# Side-chain changes in a nanobody against a fascin domain-containing protein

The target is a fascin domain-containing protein from Ceratobasidium sp. AG-Ba.

Target sequence: MSIQAGTYSLRSVLDPTIFVGTGAVPAIYPPYPAPLRSIEAAYKDAINIQPTTGGYYVLKAHGQFIGYNGTDVKLLPLGGTAVEWAIVEVNGTDVYRLELPNQGKWWMTSGVKYTTIQLVDDDESLSEEWSILPYKF

Starting nanobody, numbered sequentially and serving as the reference: QVQLVESGGGLVQAGGSLRLSCAASGFTFSNIVMAWYRQAPGKEREWVAAIRVATGTSKYADSVKGRFTISRDNAKNTVYLQMNSLKPEDTAVYYCYVLLGDVYWGQGTQVTVSA

Structure prediction before any mutation:
């Protein structure tokens, strides 16, 4: 099932007290290209998800595209080229995995709060699985 | 209505073993995740182990790897936590939970490990 355009929160299947967010960042301009982290619910980010014509998705938080540097999932500087992510449903579930297509790398939480969300080789573990929930403050 | 009932807690000496059970009702045991959390006095809840009940795929917190085993019996709608080589640091209330879109918690069972 495809994800409709909208604003969501991402919650870890491994540990449902973990959400995706930047945490506290400097209030500066141009905006800091902060890493995305495993964060508690109170500080979760509103993540805008937009389908592309190729069946992939562009993700934004804080008005910035979500991309990566090395293995770190992070916000890109303003004016950066959007990364197109694959959002793949786990068979027979309402649970998803997020992939950097053609590189076999998946979003992963370590299960430890405030650590950076990493791109890792697929090991089919629960640490790579996410609920995509309508965003609520 | 979703109901989770934990049992099997108690007092045990360090190095001992306990087996916790979580009996579930009010939903179908299919493509769901169930897990164990624990909370020691004055501490935040800590994730312990999780299992996808349909496949048995499981994952453990580093603090319990090699000592604890999560398992399920789908015919009985029950998830277990086998705890071996217990340490005083494992003393906590252990909660079962299930992920059905929302997360549902049991009421917990006390585990106390004496030195």
């Amino acid at each position: 099932m495809s994800i409709q355009a909208g604003t969501y929160s991402l919650r870890s299947v491994l540990d449902p007290t973990i959400f995706v967010g930047t945490g506290a960042v400097p209030a500066i301009y141009p905006p800091y290209p902060a890493p995305l982290r495993s964060i508690e619910a109170a500080y979760k980010d509103a993540i805008n998800i937009q389908p592309t014509t190729g069946g992939y998705y562009v993700l934004k938080a804080h008005g910035q595209f979500i991309g990566y540097n090395g293995t770190d999932v992070k916000l890109l500087p303003l004016g950066g080229t959007a990364v197109e992510w694959a959002i793949v449903e786990v068979n027979g579930t309402d649970v998803y995995r997020l992939e950097l297509p053609n590189q076999g790398k998946w979003w992963m939480t370590s299960g430890v709060k405030y650590t950076t969300i990493q791109l890792v080789d697929d090991d089919e573990s629960l640490s790579e699985e996410w609920s995509i929930l309508p965003y609520k403050f | 209505q979703v109901q989770l009932v934990e049992s099997g807690g108690g007092l045990v000496q360090a190095g001992g073993s306990l087996r916790l059970s979580c009996a579930a009702s009010g939903f179908t045991f299919s493509n769901i995740v169930m897990a164990w959390y624990r909370q020691a006095p004055g501490k935040e809840r800590e994730w312990v182990a999780a299992i996808r009940v349909a496949t048995g795929t499981s994952k453990y917190a580093d603090s319990v790897k090699g000592r604890f085993t999560i398992s399920r019996d789908n015919a009985k709608n029950t998830v277990y936590l086998q705890m071996n080589s217990l340490k005083p640091e494992d003393t906590a209330v252990y909660y079962c939970y299930v992920l059905l879109g929302d997360v549902y918690w049991g009421q917990g069972t006390q585990v106390t490990v004496s030195a």

All structures and outcomes here are computer predictions, not laboratory measurements.

## Val33Met + Lys59Leu

How does this CDR1 and CDR2 pair fare? By the model, the candidate is less likely to bind. In the reference, Val33 rests against the target's Val13, and Lys59 against its Leu14. Both replacements are hydrophobic but differently shaped, so fit may be the problem. The candidate cannot be placed reliably, leaving its new contacts unknown.

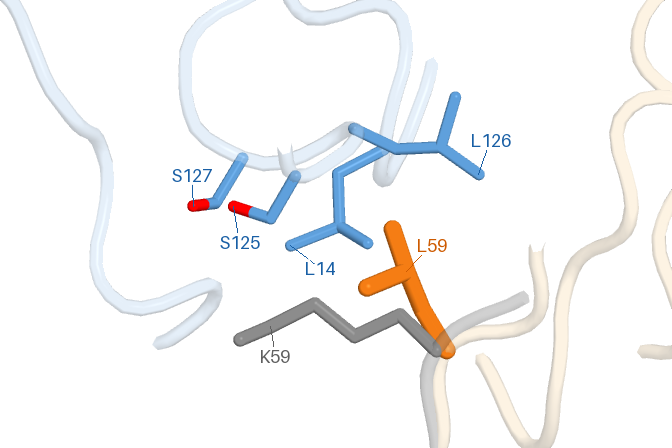
Lys59Leu overlaid on the reference pose near target Leu14, with the old side chain gray, the new orange and the target blue. Dashes in these pictures mark polar contacts in a single prediction; the discussion ignores those that don't recur across predictions.

## Arg52Phe + Tyr97His + Leu99Val

What comes of changing CDR2 and CDR3 together? Binding becomes less likely, the model says. Phenylalanine cannot reproduce Arg52's salt bridge to target Glu129. The other changes shorten Tyr97, which meets target Leu14 and Pro16, and Leu99, which meets target Val13. No dependable pose emerges to separate these effects.

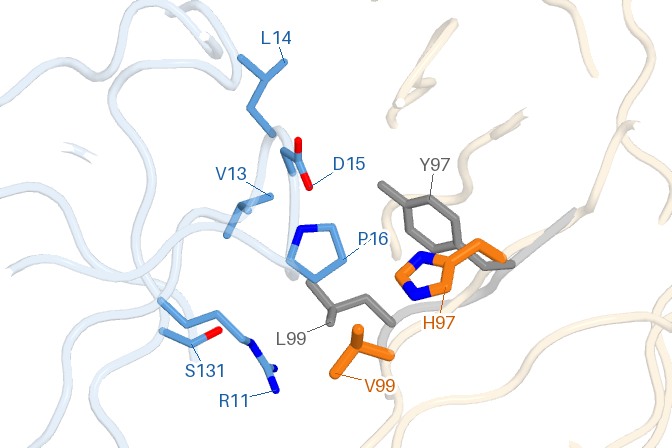
Leu99Val and Tyr97His overlaid on the reference pose near target Val13, Leu14 and Pro16.

## Asn31Ser + Lys59Arg + Gly101Phe

Where does this trio lead? The model judges it less likely to bind. Originally, Asn31 lies against target Thr93, Lys59 meets target Leu14, and Gly101's backbone hydrogen-bonds to target Arg11. Arginine preserves the charge at 59, but the candidate's placement is uncertain and no single change can be blamed.

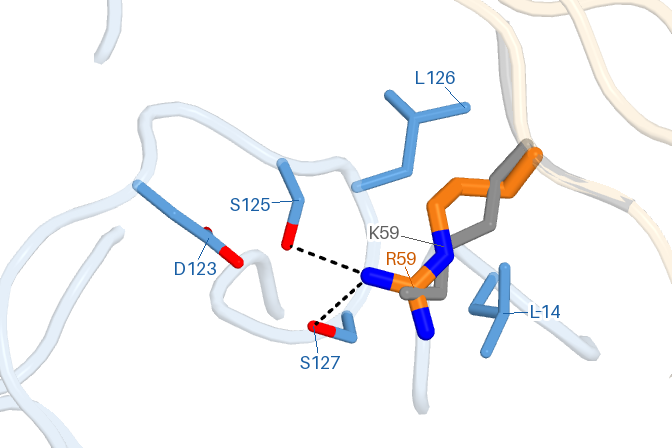
Lys59Arg near target Leu14 and Leu126.

## Arg52Ile + Leu99Thr + Asp102Leu

What if two charged residues turn hydrophobic and a leucine turns polar? This candidate is modelled as less likely to bind, with no settled pose. Isoleucine cannot pair with target Glu129, and threonine offers target Val13 less nonpolar surface. Either could matter more than losing Asp102, which only grazes target Arg11.

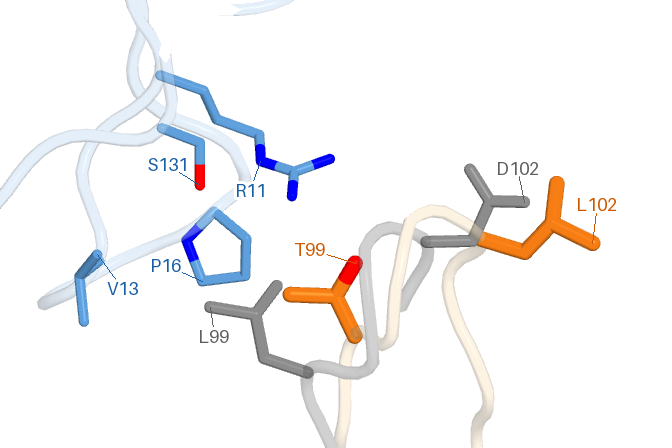
Leu99Thr and Asp102Leu overlaid on the reference pose near target Arg11 and Val13.

## Arg52Lys + Thr57Ala + Asp102Glu

What happens when every charge is kept? Binding is less likely, by the model, and the new contacts are unresolved. Arg52 both lies along target Leu126 and pairs with Glu129, a geometry lysine may not match. Thr57 and Asp102 make only light contact, though their changes could also contribute.

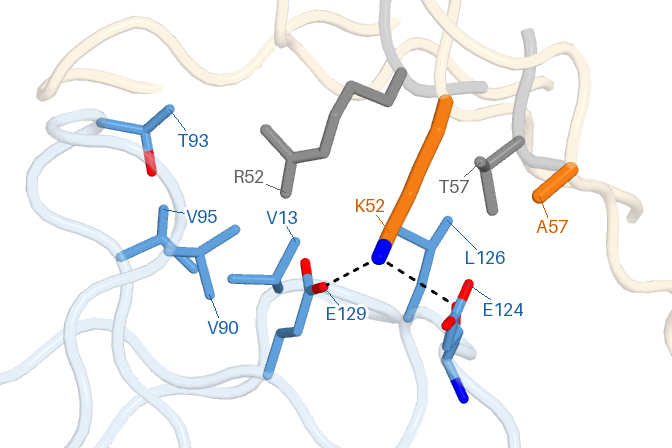
Arg52Lys and Thr57Ala near target Glu124, Leu126 and Glu129.

## Ile51Thr + Leu99Arg

How do polar replacements for these two hydrophobic residues do? The model finds the candidate less likely to bind and gives it no firm position. Ile51 merely brushes target Leu126, whereas Leu99 sits against target Val13. A long, charged arginine plausibly suits that nonpolar neighbour poorly, but it is not tested alone.

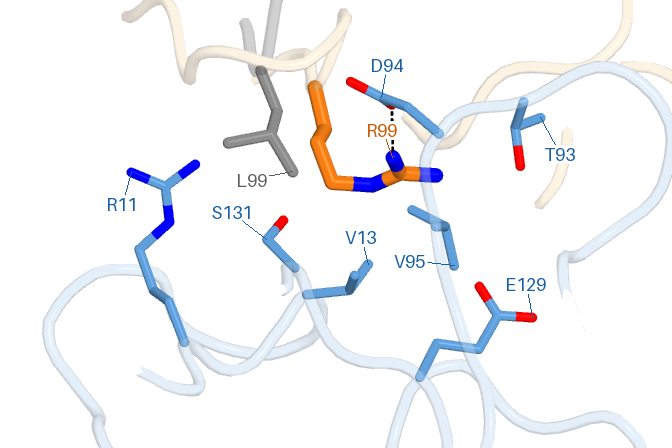
Leu99Arg near target Arg11, Val13 and Glu129.

## Val103Arg

What does arginine do at the end of CDR3? It leaves the nanobody less likely to bind, according to the model. Val103 nestles against the ring of target Pro16. The candidate's pose is unreliable, but since this change stands alone, a reasonable inference is that the site prefers a compact nonpolar group to a long charged one.

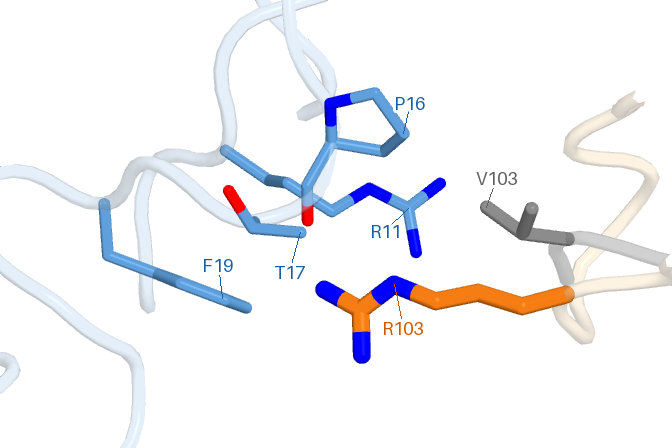
Val103Arg overlaid on the reference pose near target Arg11 and Pro16.

## Leu99Glu

And an acid in CDR3? By the model, this too is less likely to bind, with no trustworthy placement. Leucine gives target Val13 a hydrophobic partner. Glutamate would probably have to shed water to sit there, a cost that nearby target Arg11 apparently does not repay.

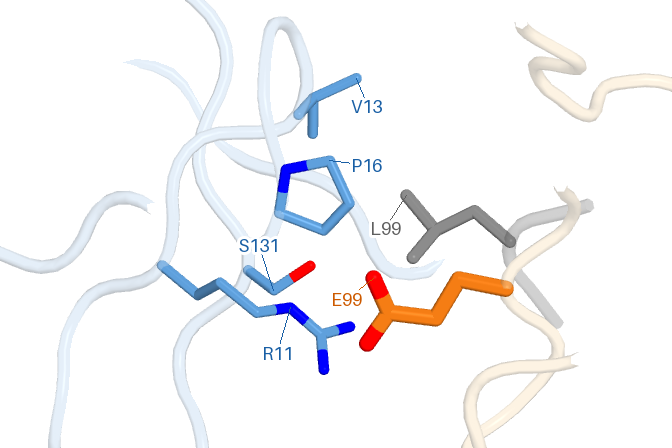
Leu99Glu overlaid on the reference pose near target Arg11 and Val13.

## Thr57Asn + Tyr97Asn + Leu99Phe

What follows from two asparagines and a phenylalanine? The prediction is that the candidate is less likely to bind. Asn97 would offer target Pro16 less nonpolar surface than tyrosine, and Phe99 might crowd target Val13. Thr57 only skims target Glu124 and Leu126. Without a clear pose, these explanations remain guesses.

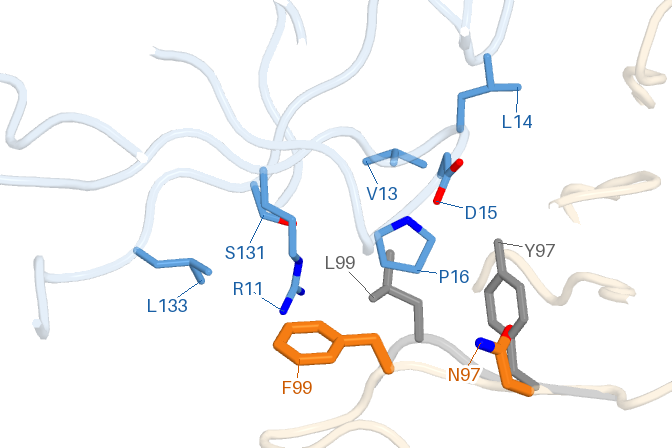
Leu99Phe and Tyr97Asn overlaid on the reference pose near target Val13 and Pro16.

## Asn31Gln + Ile51Phe + Arg52Asn

How does this CDR1 and CDR2 combination compare? It is less likely to bind, by the model, and its position is undetermined. Short, neutral asparagine cannot replace Arg52's salt bridge to target Glu129. Larger side chains at 31, beside target Thr93, and at 51, beside target Leu126, may add to the effect.

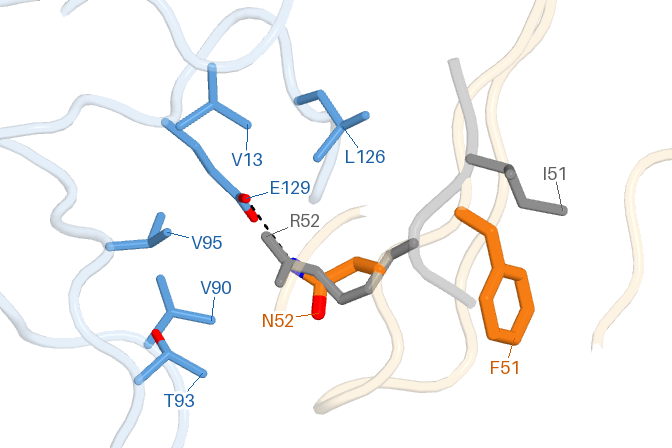
Arg52Asn and Ile51Phe near target Leu126 and Glu129.

## Ala50Asp + Tyr97Ser

What about small polar residues in CDR2 and CDR3? The model rates binding as less likely and cannot settle on a pose. Ala50 lightly touches target Leu14 and Leu126, unpromising company for a charge. Serine also removes most of the side chain that covers target Pro16. Either could be responsible.

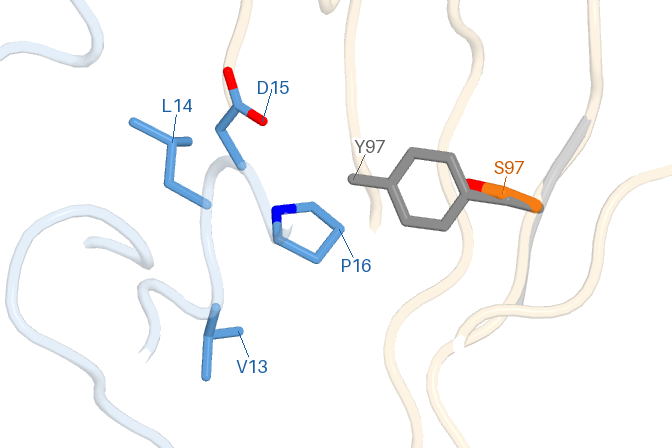
Tyr97Ser overlaid on the reference pose near target Leu14 and Pro16.

## Gly101Trp

What happens when CDR3's glycine becomes tryptophan? The candidate is about as likely to bind, by the model, so the reference stays. The backbone hydrogen bond to target Arg11 gives way to a glancing contact with the same residue. The position appears to have room for bulk, though bulk alone brings no gain.

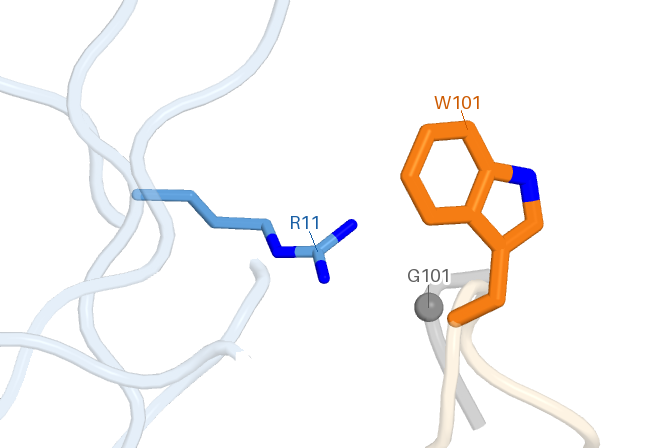
Gly101Trp beside target Arg11.

## Lys59Pro

How does proline fare in CDR2? Binding is predicted to be less likely, and the pose is uncertain. Lysine's long hydrocarbon stem can lie against target Leu14. Proline lacks that reach and constrains the backbone, so it may disturb both the contact and the local fold.

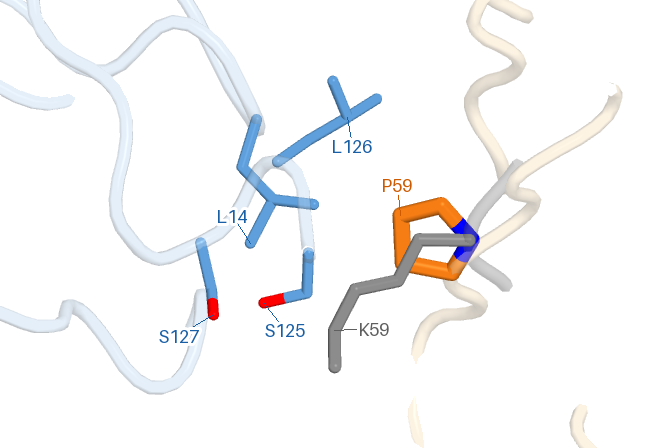
Lys59Pro near target Leu14 and Leu126.

## Thr57Ser + Leu99Val

What does trimming these two side chains do? By the model, the candidate is more likely to bind, and it becomes the reference. Ser57 keeps threonine's light touch on target Glu124 and Leu126. Val99 trades leucine's close contact with target Val13 for lighter ones with Arg11, Val13 and Ser131.

A smaller group that stays nonpolar may let CDR3 settle better, though neither change is isolated. Leu99Val also appeared with Arg52Phe + Tyr97His, so that earlier loss need not reflect valine itself.

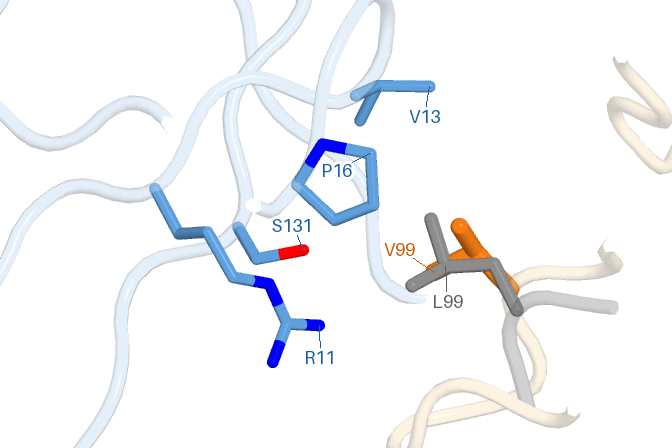
Leu99Val near target Arg11, Val13 and Ser131.

## Arg52Tyr + Lys59His + Tyr97Phe

How do three aromatic replacements compare with the new reference? The model makes this candidate far less likely to bind, with no credible pose. Tyrosine cannot form the salt bridge to target Glu129, and histidine reshapes the side chain beside target Leu14. Phenylalanine lacks the hydroxyl with which Tyr97 can bond to Leu14's backbone. Their separate effects are unknown.

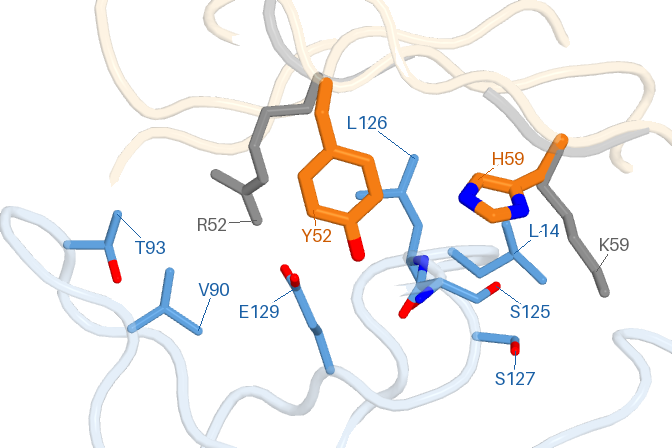
Arg52Tyr and Lys59His overlaid on the reference pose near target Leu14, Leu126 and Glu129.

## Ala54Ser + Tyr97Ile + Gly101Arg

What results from this CDR2 and CDR3 set? It is more likely to bind, by the model, and all three changes carry forward. Arg101 retains the backbone hydrogen bond to target Arg11 and adds a salt bridge to target Asp94. Ile97 stays against target Pro16 but gives up the hydrogen bond to Leu14, which is evidently dispensable here. Position 54 makes no lasting contact before or after.

Elsewhere, binder Val99 now leans on Pro16 and binder Leu100's backbone bonds to Arg11, while binder Tyr37 loses a hydrogen bond to target Thr17. A better-seated CDR3 is a plausible explanation, but credit belongs to the whole set.

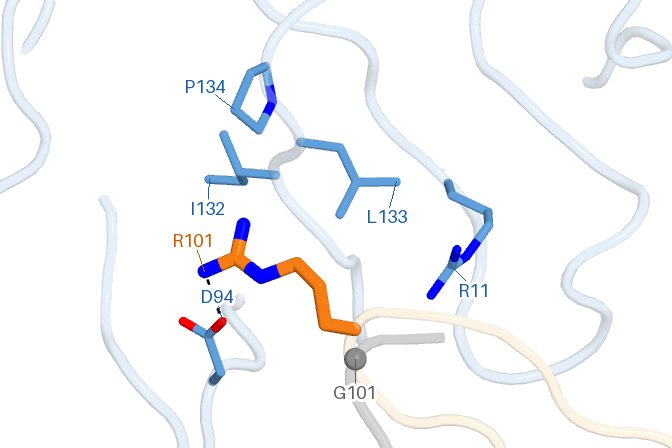
Gly101Arg near target Arg11 and Asp94.

## Ile32Val

What does removing one carbon from CDR1 do? The model finds the candidate more likely to bind, making it the reference. Neither residue touches the target consistently, so contacts do not explain the gain. Valine might subtly alter how the loop holds neighbouring Val33.

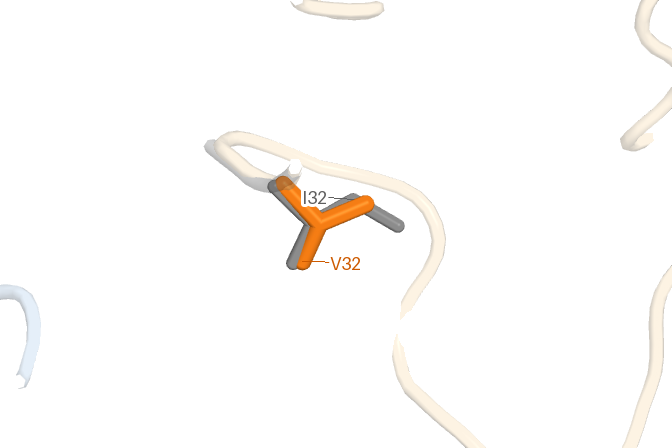
Ile32Val, with no target residue close enough to draw.

## Val53Thr

And swapping a CDR2 methyl for a hydroxyl? Binding is more likely, by the model, and the change is kept. Again, neither residue has a persistent target contact to account for it. Threonine has valine's shape and may be more comfortable in water.

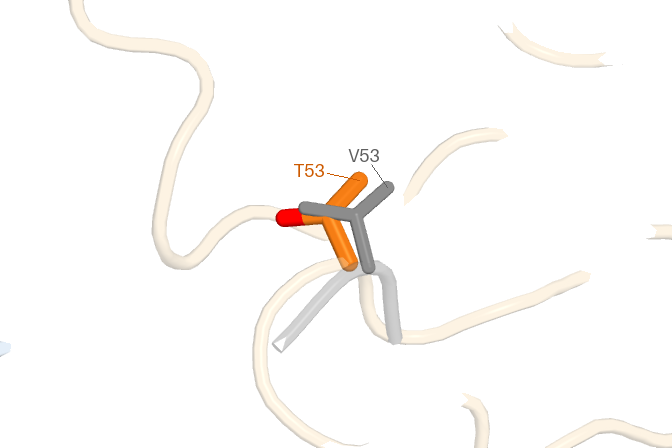
Val53Thr, with no target residue near enough to show.

## What the target asks of a binder

The best design carries Ile32Val + Val53Thr + Ala54Ser + Thr57Ser + Tyr97Ile + Leu99Val + Gly101Arg. By the model, it is far more likely to bind than the starting nanobody, and its interface is confidently predicted.

Final sequence: QVQLVESGGGLVQAGGSLRLSCAASGFTFSNVVMAWYRQAPGKEREWVAAIRTSTGSSKYADSVKGRFTISRDNAKNTVYLQMNSLKPEDTAVYYCIVVLRDVYWGQGTQVTVSA

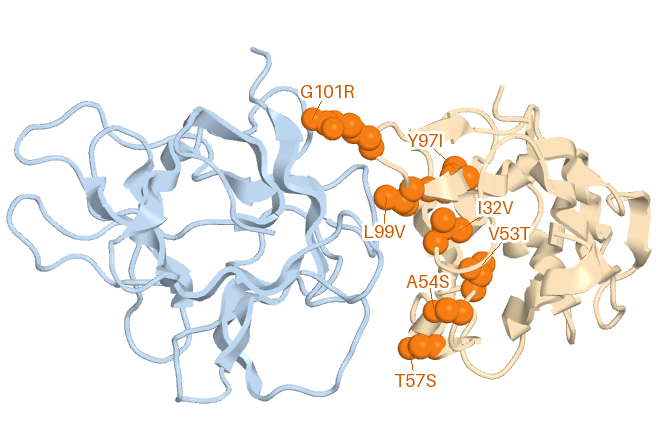
The final complex, with the target pale blue, the binder pale orange and the changed side chains as orange spheres.

The predictions favor compact nonpolar side chains around target Pro16, supplied by binder Ile97, Val99 and Val103, with binder Val33 against target Val13 and Leu126. Framework residues matter to the modelled interface too: Tyr37 hydrogen-bonds to target Asp15, and Trp47 to the backbone of target Leu14, whose side chain meets binder Lys59.

They also favor keeping Arg52 opposite target Glu129. Every candidate replacing it does worse, although each carries other changes. Target Arg11 is held by the backbones of binder Leu100 and Arg101. The Arg101 salt bridge to Asp94 is not among the final contacts, so the need for a charge there is unproven.

The clearest things to avoid, by the model, are glutamate at 99, arginine at 103 and proline at 59. Small changes outside the contact surface, such as those at 32 and 53, are worth exploring.